# Fitting a minibinder to a CdiI immunity protein

A tryptophan near the end of the target's last helix offers a broad ring to an approaching binder. The target is a CdiI immunity protein domain-containing protein, and its partner here is a three-helix minibinder of 74 residues.

Target sequence: MAMEQRILERVSREFKDSDWDAVVQLLESYVGPESDRVRWDILQLSEGGVEKVRDYIKAAQTDYRDILYWAEYYKDDPMLRGRDPKKMVDEILAKWGKKNE

Starting binder: SPEEEKDDKEVIEAVVDILSIAKEKGISKEDGQKIANDAFDNYRELAEKLGLTGTQAKLFLLAIYNFIQAVKKL

Modelled complex:
């Protein structure tokens, strides 16, 4: 069995019956490091939405560490959730750009 | 809060400084990404070895992640 049973059970609990085949196919399409950990984290982030699964699969294929950060650290930590990563990165790049003009 | 604003400024400045040092030393984008990815992958072990706990360890993780994201946009 290529995918852990706990992942399949979570799909059956959190998605509409009509979406199950599509979600499983999307999760199986991820070929990268820590595959079942990433698949579990994608389900956690997607909150029952198949289009979110599709978007997070694309993100995982680009850099799976984003999925781990969002699901395992950012989502459950009030200190990190109070800080918008995009806003901080934008400020870093602006300051660094001015410094190197 | 004032304390959180200070911590955020320190993280931002640290990442700016590291980016500037990497550029000055001619470290490639690919090498910088690999170093940061290794730090992310080993974050808990590194924080423990550095004696970082609680808020310090989380700020360390925040700095690593922001560095990774900044390098991606370069």
């Amino acid at each position: 069995m290529a995918m852990e049973q706990r992942i399949l059970e979570r799909v059956s609990r959190e998605f509409k019956d009509s979406d199950w085949d599509a979600v499983v196919q999307l999760l199986e399409s991820y070929v990268g490091p820590e595959s079942d950990r990433v698949r579990w984290d994608i389900l956690q982030l997607s909150e029952g939405g198949v289009e979110k699964v599709r978007d997070y699969i694309k993100a995982a294929q680009t850099d799976y560490r984003d999925i781990l950060y969002w699901a395992e650290y950012y989502k459950d930590d009030p200190m990190l959730r109070g800080r918008d990563p995009k806003k901080m990165v934008d400020e870093i790049l602006a300051k660094w750009g001015k410094k190197n003009e | 809060s004032p304390e959180e604003e200070k911590d955020d400024k320190e993280v931002i400045e640290a990442v700016v400084d590291i980016l500037s040092i990497a550029k000055e030393k001619g470290i490639s984008k690919e090498d910088g990404q690999k170093i940061a990815n290794d730090a992310f992958d080993n974050y808990r072990e590194l924080a423990e070895k550095l004696g970082l706990t609680g808020t310090q360890a989380k700020l360390f993780l925040l700095a690593i992640y922001n560095f990774i994201q900044a390098v991606k946009k370069l």

That tryptophan, W96, extends a hydrophobic strip formed by target M88, V89, I92 and L93. Another part of the target presents Y69 and Y73 beside the charged D63, R65 and D66. All structures and outcomes here are computed predictions, plausible but untested by experiment.

## N to L at position 66

Problem: Binder N66 lies against target V89 and I92. What does leucine do there?

Solution: Computed binding goes up sharply. Leucine keeps target I92 and trades V89 for P85 and M88. A hydrocarbon probably suits this greasy patch better than an amide, which is costly to bury. This variant becomes the running best.

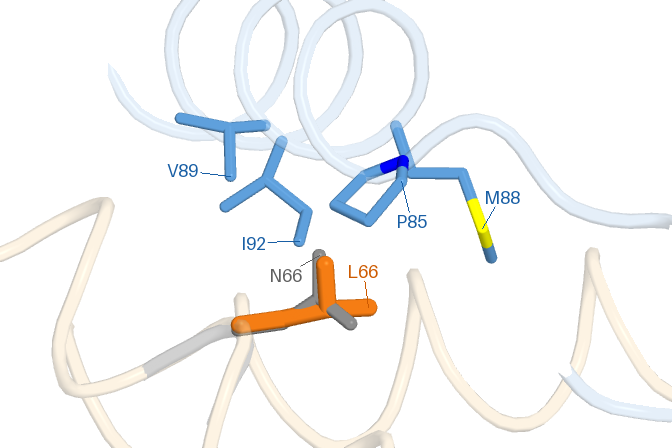
N to L at position 66 beside target P85, M88, V89 and I92, with the old side chain gray, the new orange and the target's residues blue. Dashes in these pictures mark polar contacts in a single prediction; the text counts only contacts that most of the models share.

## D to F at position 8, I to R at position 12

Problem: What if the first helix exchanges a charge for a ring, and a hydrocarbon for a charge?

Solution: The pair is expected to hurt. Binder F8 reaches target M79 but forfeits the aspartate's salt bridge to R83, while binder R12 gains one to target E91. Neither substitution can be blamed alone, and neither is kept.

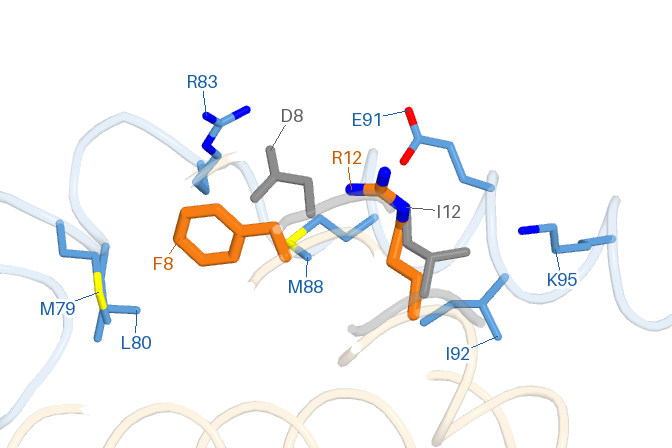
D to F at position 8 and I to R at position 12, near target M79, R83, M88 and E91.

## L to F at position 62

Problem: Binder L62 touches target M88. How does a larger side chain fare?

Solution: Computed binding goes down. The ring adds target L80, R83 and P85, but binder L61 loses target Y69, so the bulk may disturb neighbouring packing. Leucine stays.

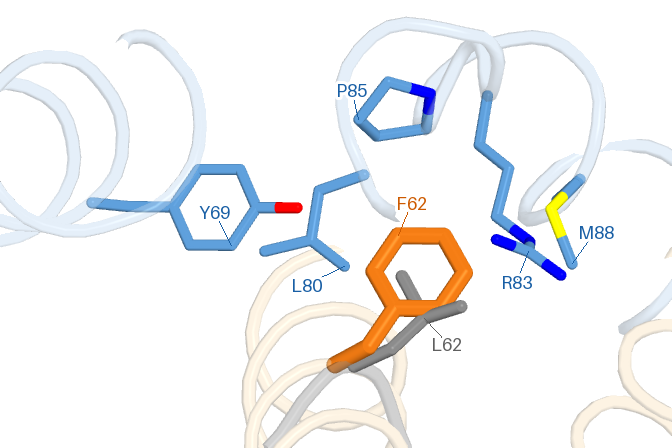
L to F at position 62, among target L80, R83, P85 and M88.

## L to W at position 59

Problem: Does it matter whether leucine or tryptophan faces target M79?

Solution: Computed binding hardly changes. Tryptophan retains target M79 and also reaches R83, without evident benefit. The running best keeps L59.

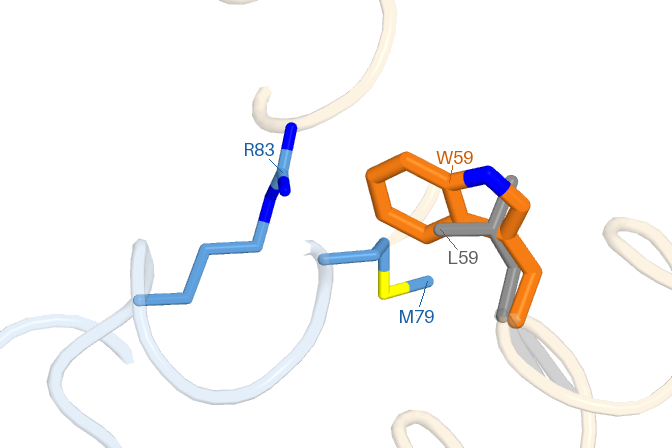
L to W at position 59, beside target M79 and R83.

## L to A at position 62

Problem: What happens when binder L62 shrinks to alanine?

Solution: Computed binding holds about level. Alanine leaves target M88 and only grazes Y69 and L80, suggesting that the leucine contributes little. The substitution is not adopted.

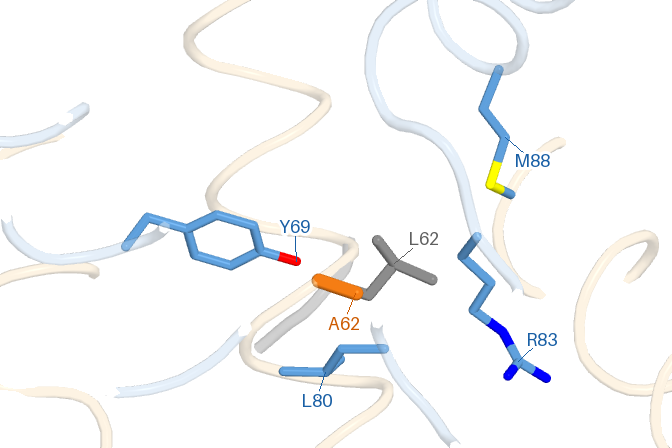
L to A at position 62, with target Y69, L80 and M88.

## L to K at position 61, L to F at position 62

Problem: Suppose these adjacent leucines become lysine and phenylalanine. What follows?

Solution: Computed binding falls steeply. Binder K61 loses target Y69 and sits near the positive target R37, while binder K58 loses its salt bridge to target D77. Phenylalanine alone gives a smaller predicted loss, so repulsion of the lysine plausibly adds to it. Both leucines remain.

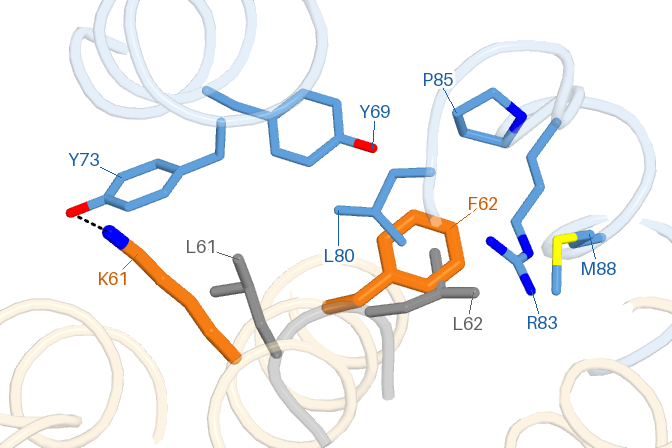
L to K at position 61 and L to F at position 62, near target Y69, Y73, L80 and M88.

## V to Y at position 16, F to W at position 40

Problem: How does the interface respond to larger side chains on two helices?

Solution: They are expected to hurt badly. Binder Y16 loses the valine's contact with target I92, and nearby polar links to target W96 and K99 disappear. Binder W40 gives up target L68. Crowding at either site could be responsible, and both substitutions are dropped.

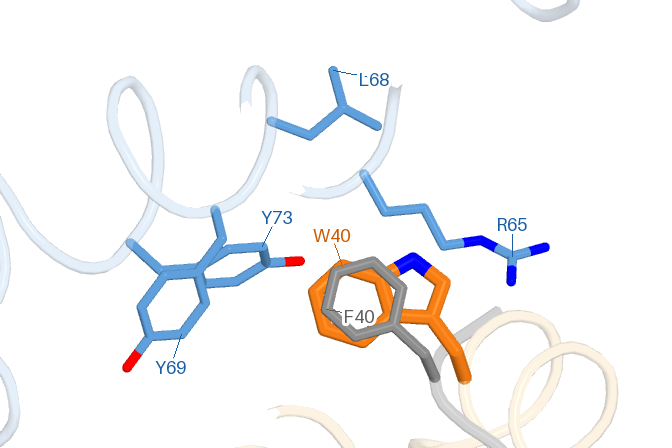
F to W at position 40, with target R65, L68 and Y69.

## F to Y at position 40, Y to M at position 65

Problem: Both binder rings meet target Y69. What if one gains a hydroxyl and the other becomes methionine?

Solution: Computed binding goes far down. Binder Y40 loses target R65 and L68. Binder M65 merely brushes target Y69 and lacks the tyrosine's hydrogen bond to target D66. The running best is unchanged.

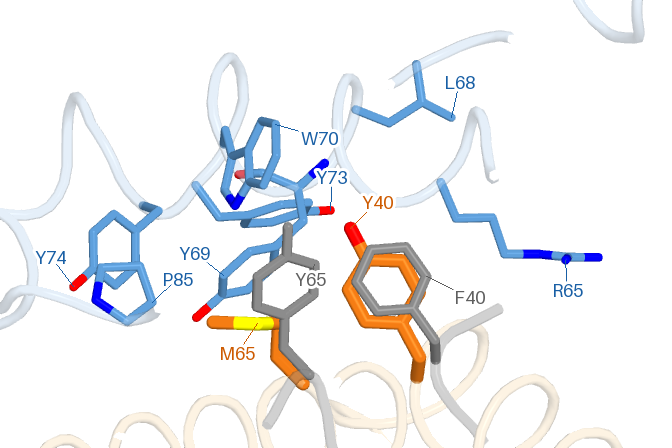
F to Y at position 40 and Y to M at position 65, around target R65, L68 and Y69.

## I to L at position 68

Problem: Binder I68 only skims target D63. What does its isomer do?

Solution: Computed binding drops heavily. Leucine makes no lasting contact with the target, but so small a difference does not explain the result. The variant is set aside.

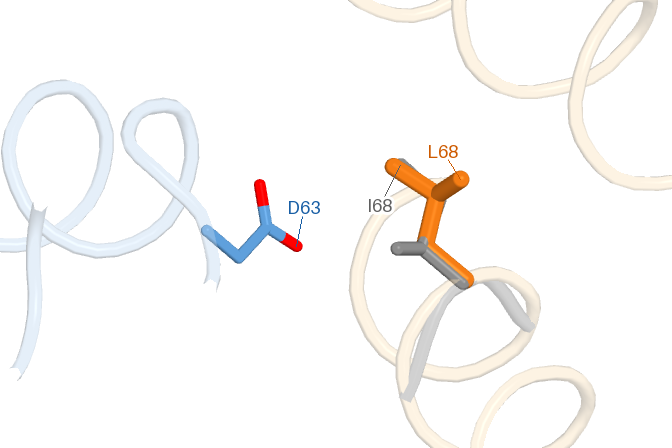
I to L at position 68, near target D63.

## D to F at position 8, I to R at position 68

Problem: What comes of pairing phenylalanine on the first helix with arginine on the third?

Solution: This combination is expected to help. Binder R68 forms salt bridges with target D63 and D66, complementing that acidic patch. Binder F8 nestles among target M79, L80, R83 and M88, while binder E5 takes over the bridge to R83. Neither substitution is tested alone, and both enter the running best alongside L66.

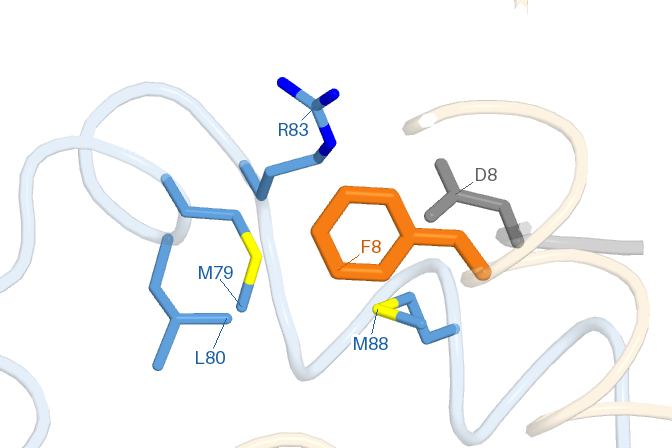
D to F at position 8, among target M79, L80, R83 and M88.

## I to V at position 12, L to N at position 61

Problem: One side chain shortens and another turns polar. What is the effect?

Solution: Little change in binding is predicted. Binder V12 loses target M88, and binder N61 loses target Y73 while retaining Y69. Binder F40 now reaches Y73, which may compensate. Neither substitution is carried forward.

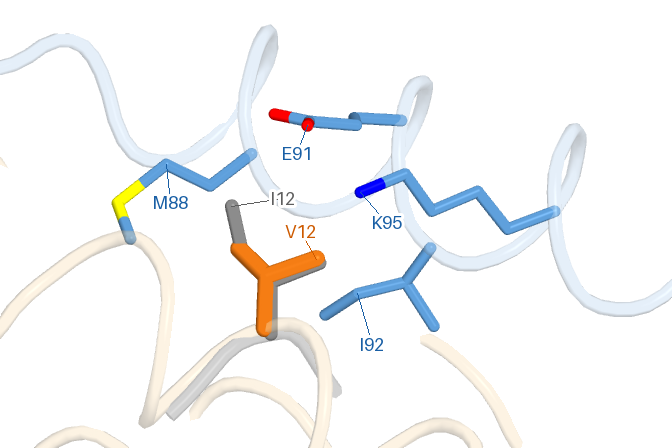
I to V at position 12, beside target M88, E91 and I92.

## F to L at position 40, L to F at position 66

Problem: What if these two positions swap side chains?

Solution: A large fall in computed binding follows. Binder L40 loses target L68 and Y69. Binder F66 adds target L80 and V89, but binder I12 parts from target M88 and E91. Lost ring packing, crowding or both may be at work, and the swap is discarded.

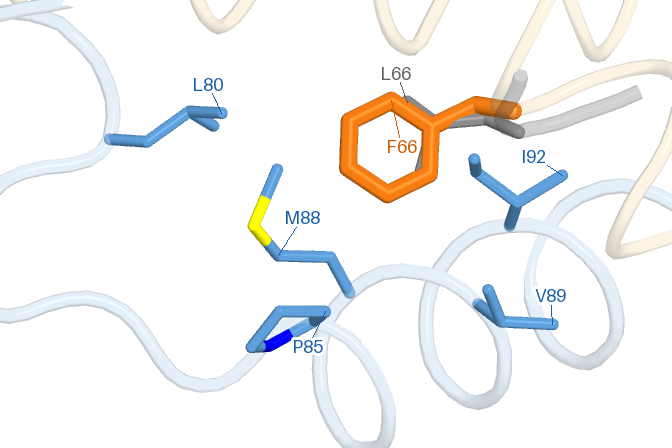
L to F at position 66, with target L80, M88, V89 and I92.

## F to L at position 8

Problem: How much depends on the ring of binder F8?

Solution: Computed binding stays about the same. Leucine retains only target R83, so the ring's contacts with M79, L80 and M88 seem dispensable. This hints, without proof, that binder R68 matters more in the earlier pair. F8 stays.

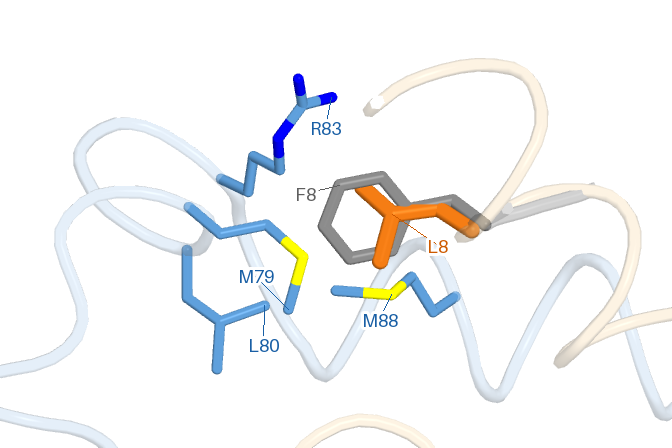
F to L at position 8, near target M79, L80, R83 and M88.

## I to L at position 12, L to R at position 66

Problem: Both positions face target M88 and I92. How do leucine and arginine fare there?

Solution: Together they are expected to hurt greatly. Binder R66 lies among target P85, M88, V89 and I92 with no salt bridge, probably burying an unpaired charge. Binder L12 also loses target M88 and E91. Neither is retained.

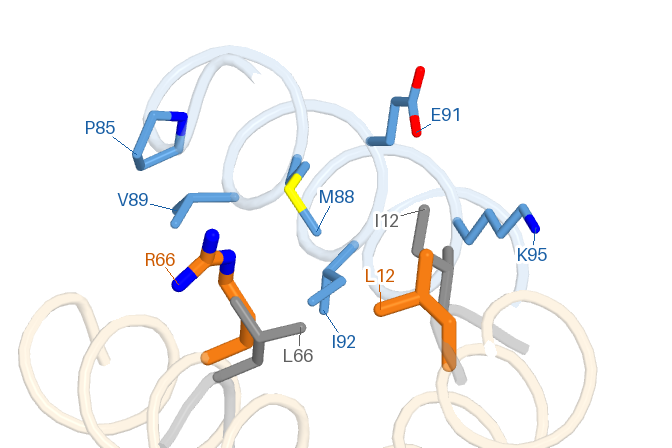
I to L at position 12 and L to R at position 66, along target M88, V89, E91 and I92.

## F to Y at position 40, Q to E at position 69

Problem: What do an added hydroxyl and an added negative charge bring?

Solution: Computed binding plunges. Binder E69 replaces a hydrogen bond to target D66 with likely repulsion from D63 and D66. Binder Y40 bonds to the backbone of target Y69 but loses L68. Either substitution could be costly, and both are left behind.

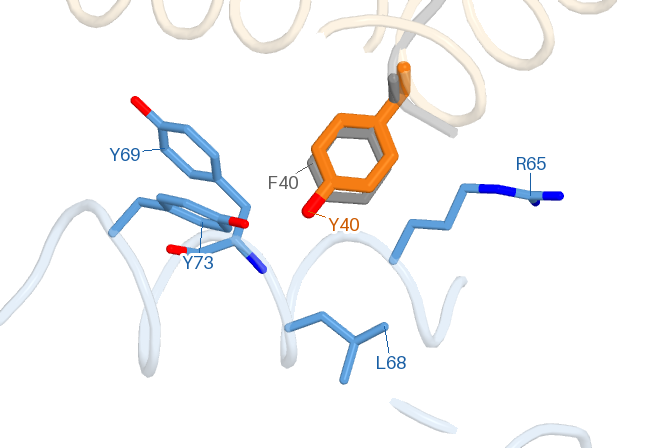
F to Y at position 40, beside target R65, L68 and Y69.

## V to T at position 16, L to K at position 59

Problem: What happens when these two hydrophobic residues become polar?

Solution: The variant is expected to hurt. Binder T16 loses target I92, and binder K59 still meets target M79, though its neighbour K58 no longer does. Polar groups may suit these nonpolar partners less well. The running best stands.

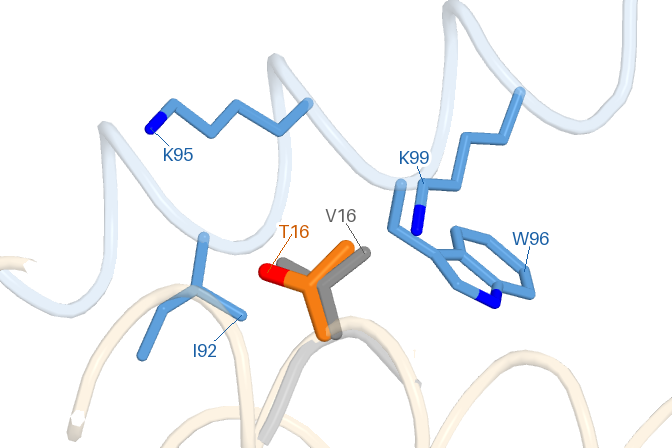
V to T at position 16, with target I92, K95, W96 and K99.

## Y to M at position 65, A to L at position 70

Problem: The third helix sheds a ring and gains bulk farther along. What is the balance?

Solution: Computed binding declines. Binder M65 loses the packing and hydrogen bond that tyrosine now makes with target W70. Binder L70 adds target V89 and I92, but the salt bridge from binder K73 to target D90 breaks. Neither substitution is kept.

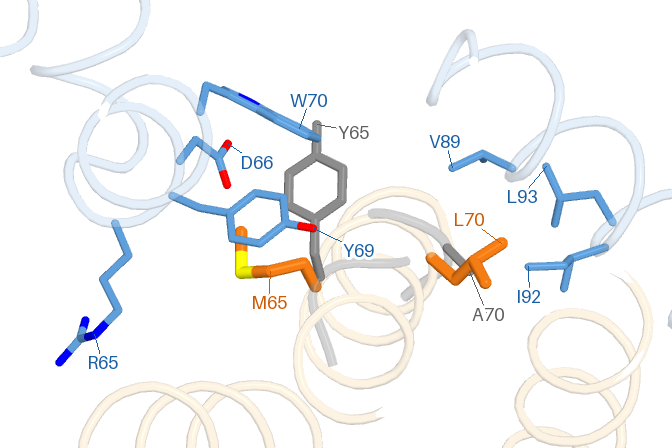
Y to M at position 65 and A to L at position 70, near target Y69, W70, I92 and L93.

## N to W at position 37

Problem: Binder N37 rests against target R65. How does tryptophan compare?

Solution: It is expected to hurt. Tryptophan keeps that contact and adds a hydrogen bond to target D63, so the contacts leave the loss unexplained. Asparagine stays.

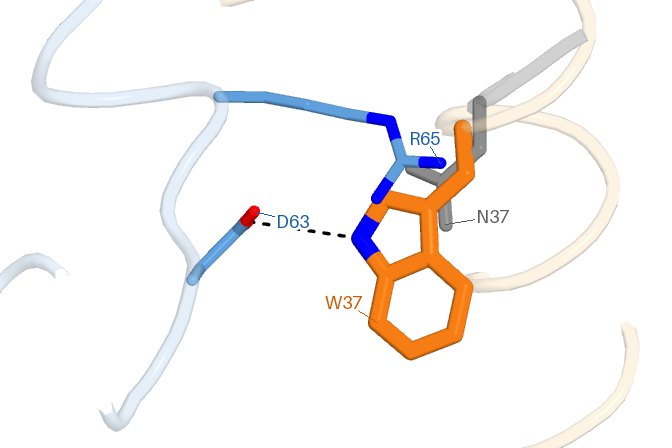
N to W at position 37, beside target D63 and R65.

## L to W at position 19, L to V at position 61

Problem: What if one leucine grows while another shrinks?

Solution: Computed binding goes down. Binder W19 touches target W96, as leucine does, and finds no new partner. Binder V61 loses target Y73, but so does asparagine in an earlier neutral variant, leaving the cause uncertain. Both leucines are retained.

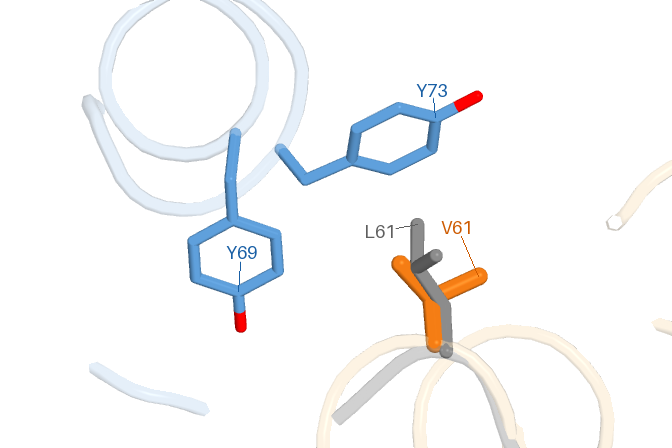
L to V at position 61, with target Y69 and Y73.

## What the target wants

The best design carries D to F at position 8, N to L at position 66 and I to R at position 68. Its computed binding is far above that of the start, and its interface is modelled with confidence.

Final binder: SPEEEKDFKEVIEAVVDILSIAKEKGISKEDGQKIANDAFDNYRELAEKLGLTGTQAKLFLLAIYLFRQAVKKL

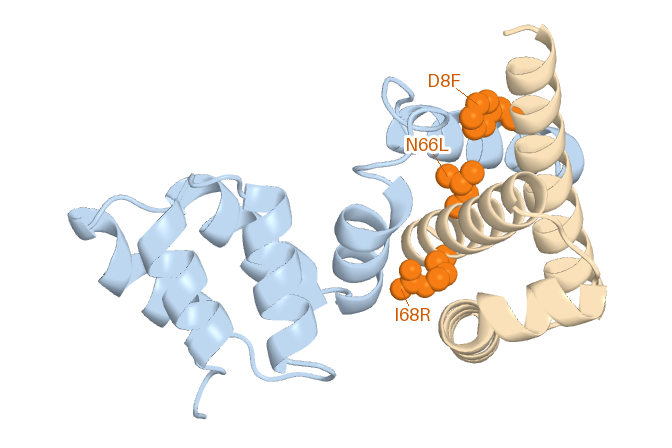
The whole final complex, with the target pale blue, the binder pale orange and side chains that differ from the start as orange spheres.

The predictions most clearly favor leucine at binder position 66, against target M88 and I92. Binder I12, V16 and L19 continue the nonpolar cover toward target W96. Opposite target D63 and D66, the favored design offers positive charges and a neutral hydrogen bond donor through binder R68, K72 and Q69. Around target Y69, the predictions favor keeping binder F40 and Y65, although that evidence comes from paired substitutions.

Binder positions 8, 59 and 62 have some latitude, accepting leucine, tryptophan and alanine respectively. Single substitutions argue against phenylalanine at 62, leucine at 68 and tryptophan at 37. Pairs caution, less firmly, against positive charge at 61 or 66, a ring at 66 and negative charge at 69. Touching more of this target does not by itself raise computed binding, so each side chain is best matched to the size and polarity of the patch it faces.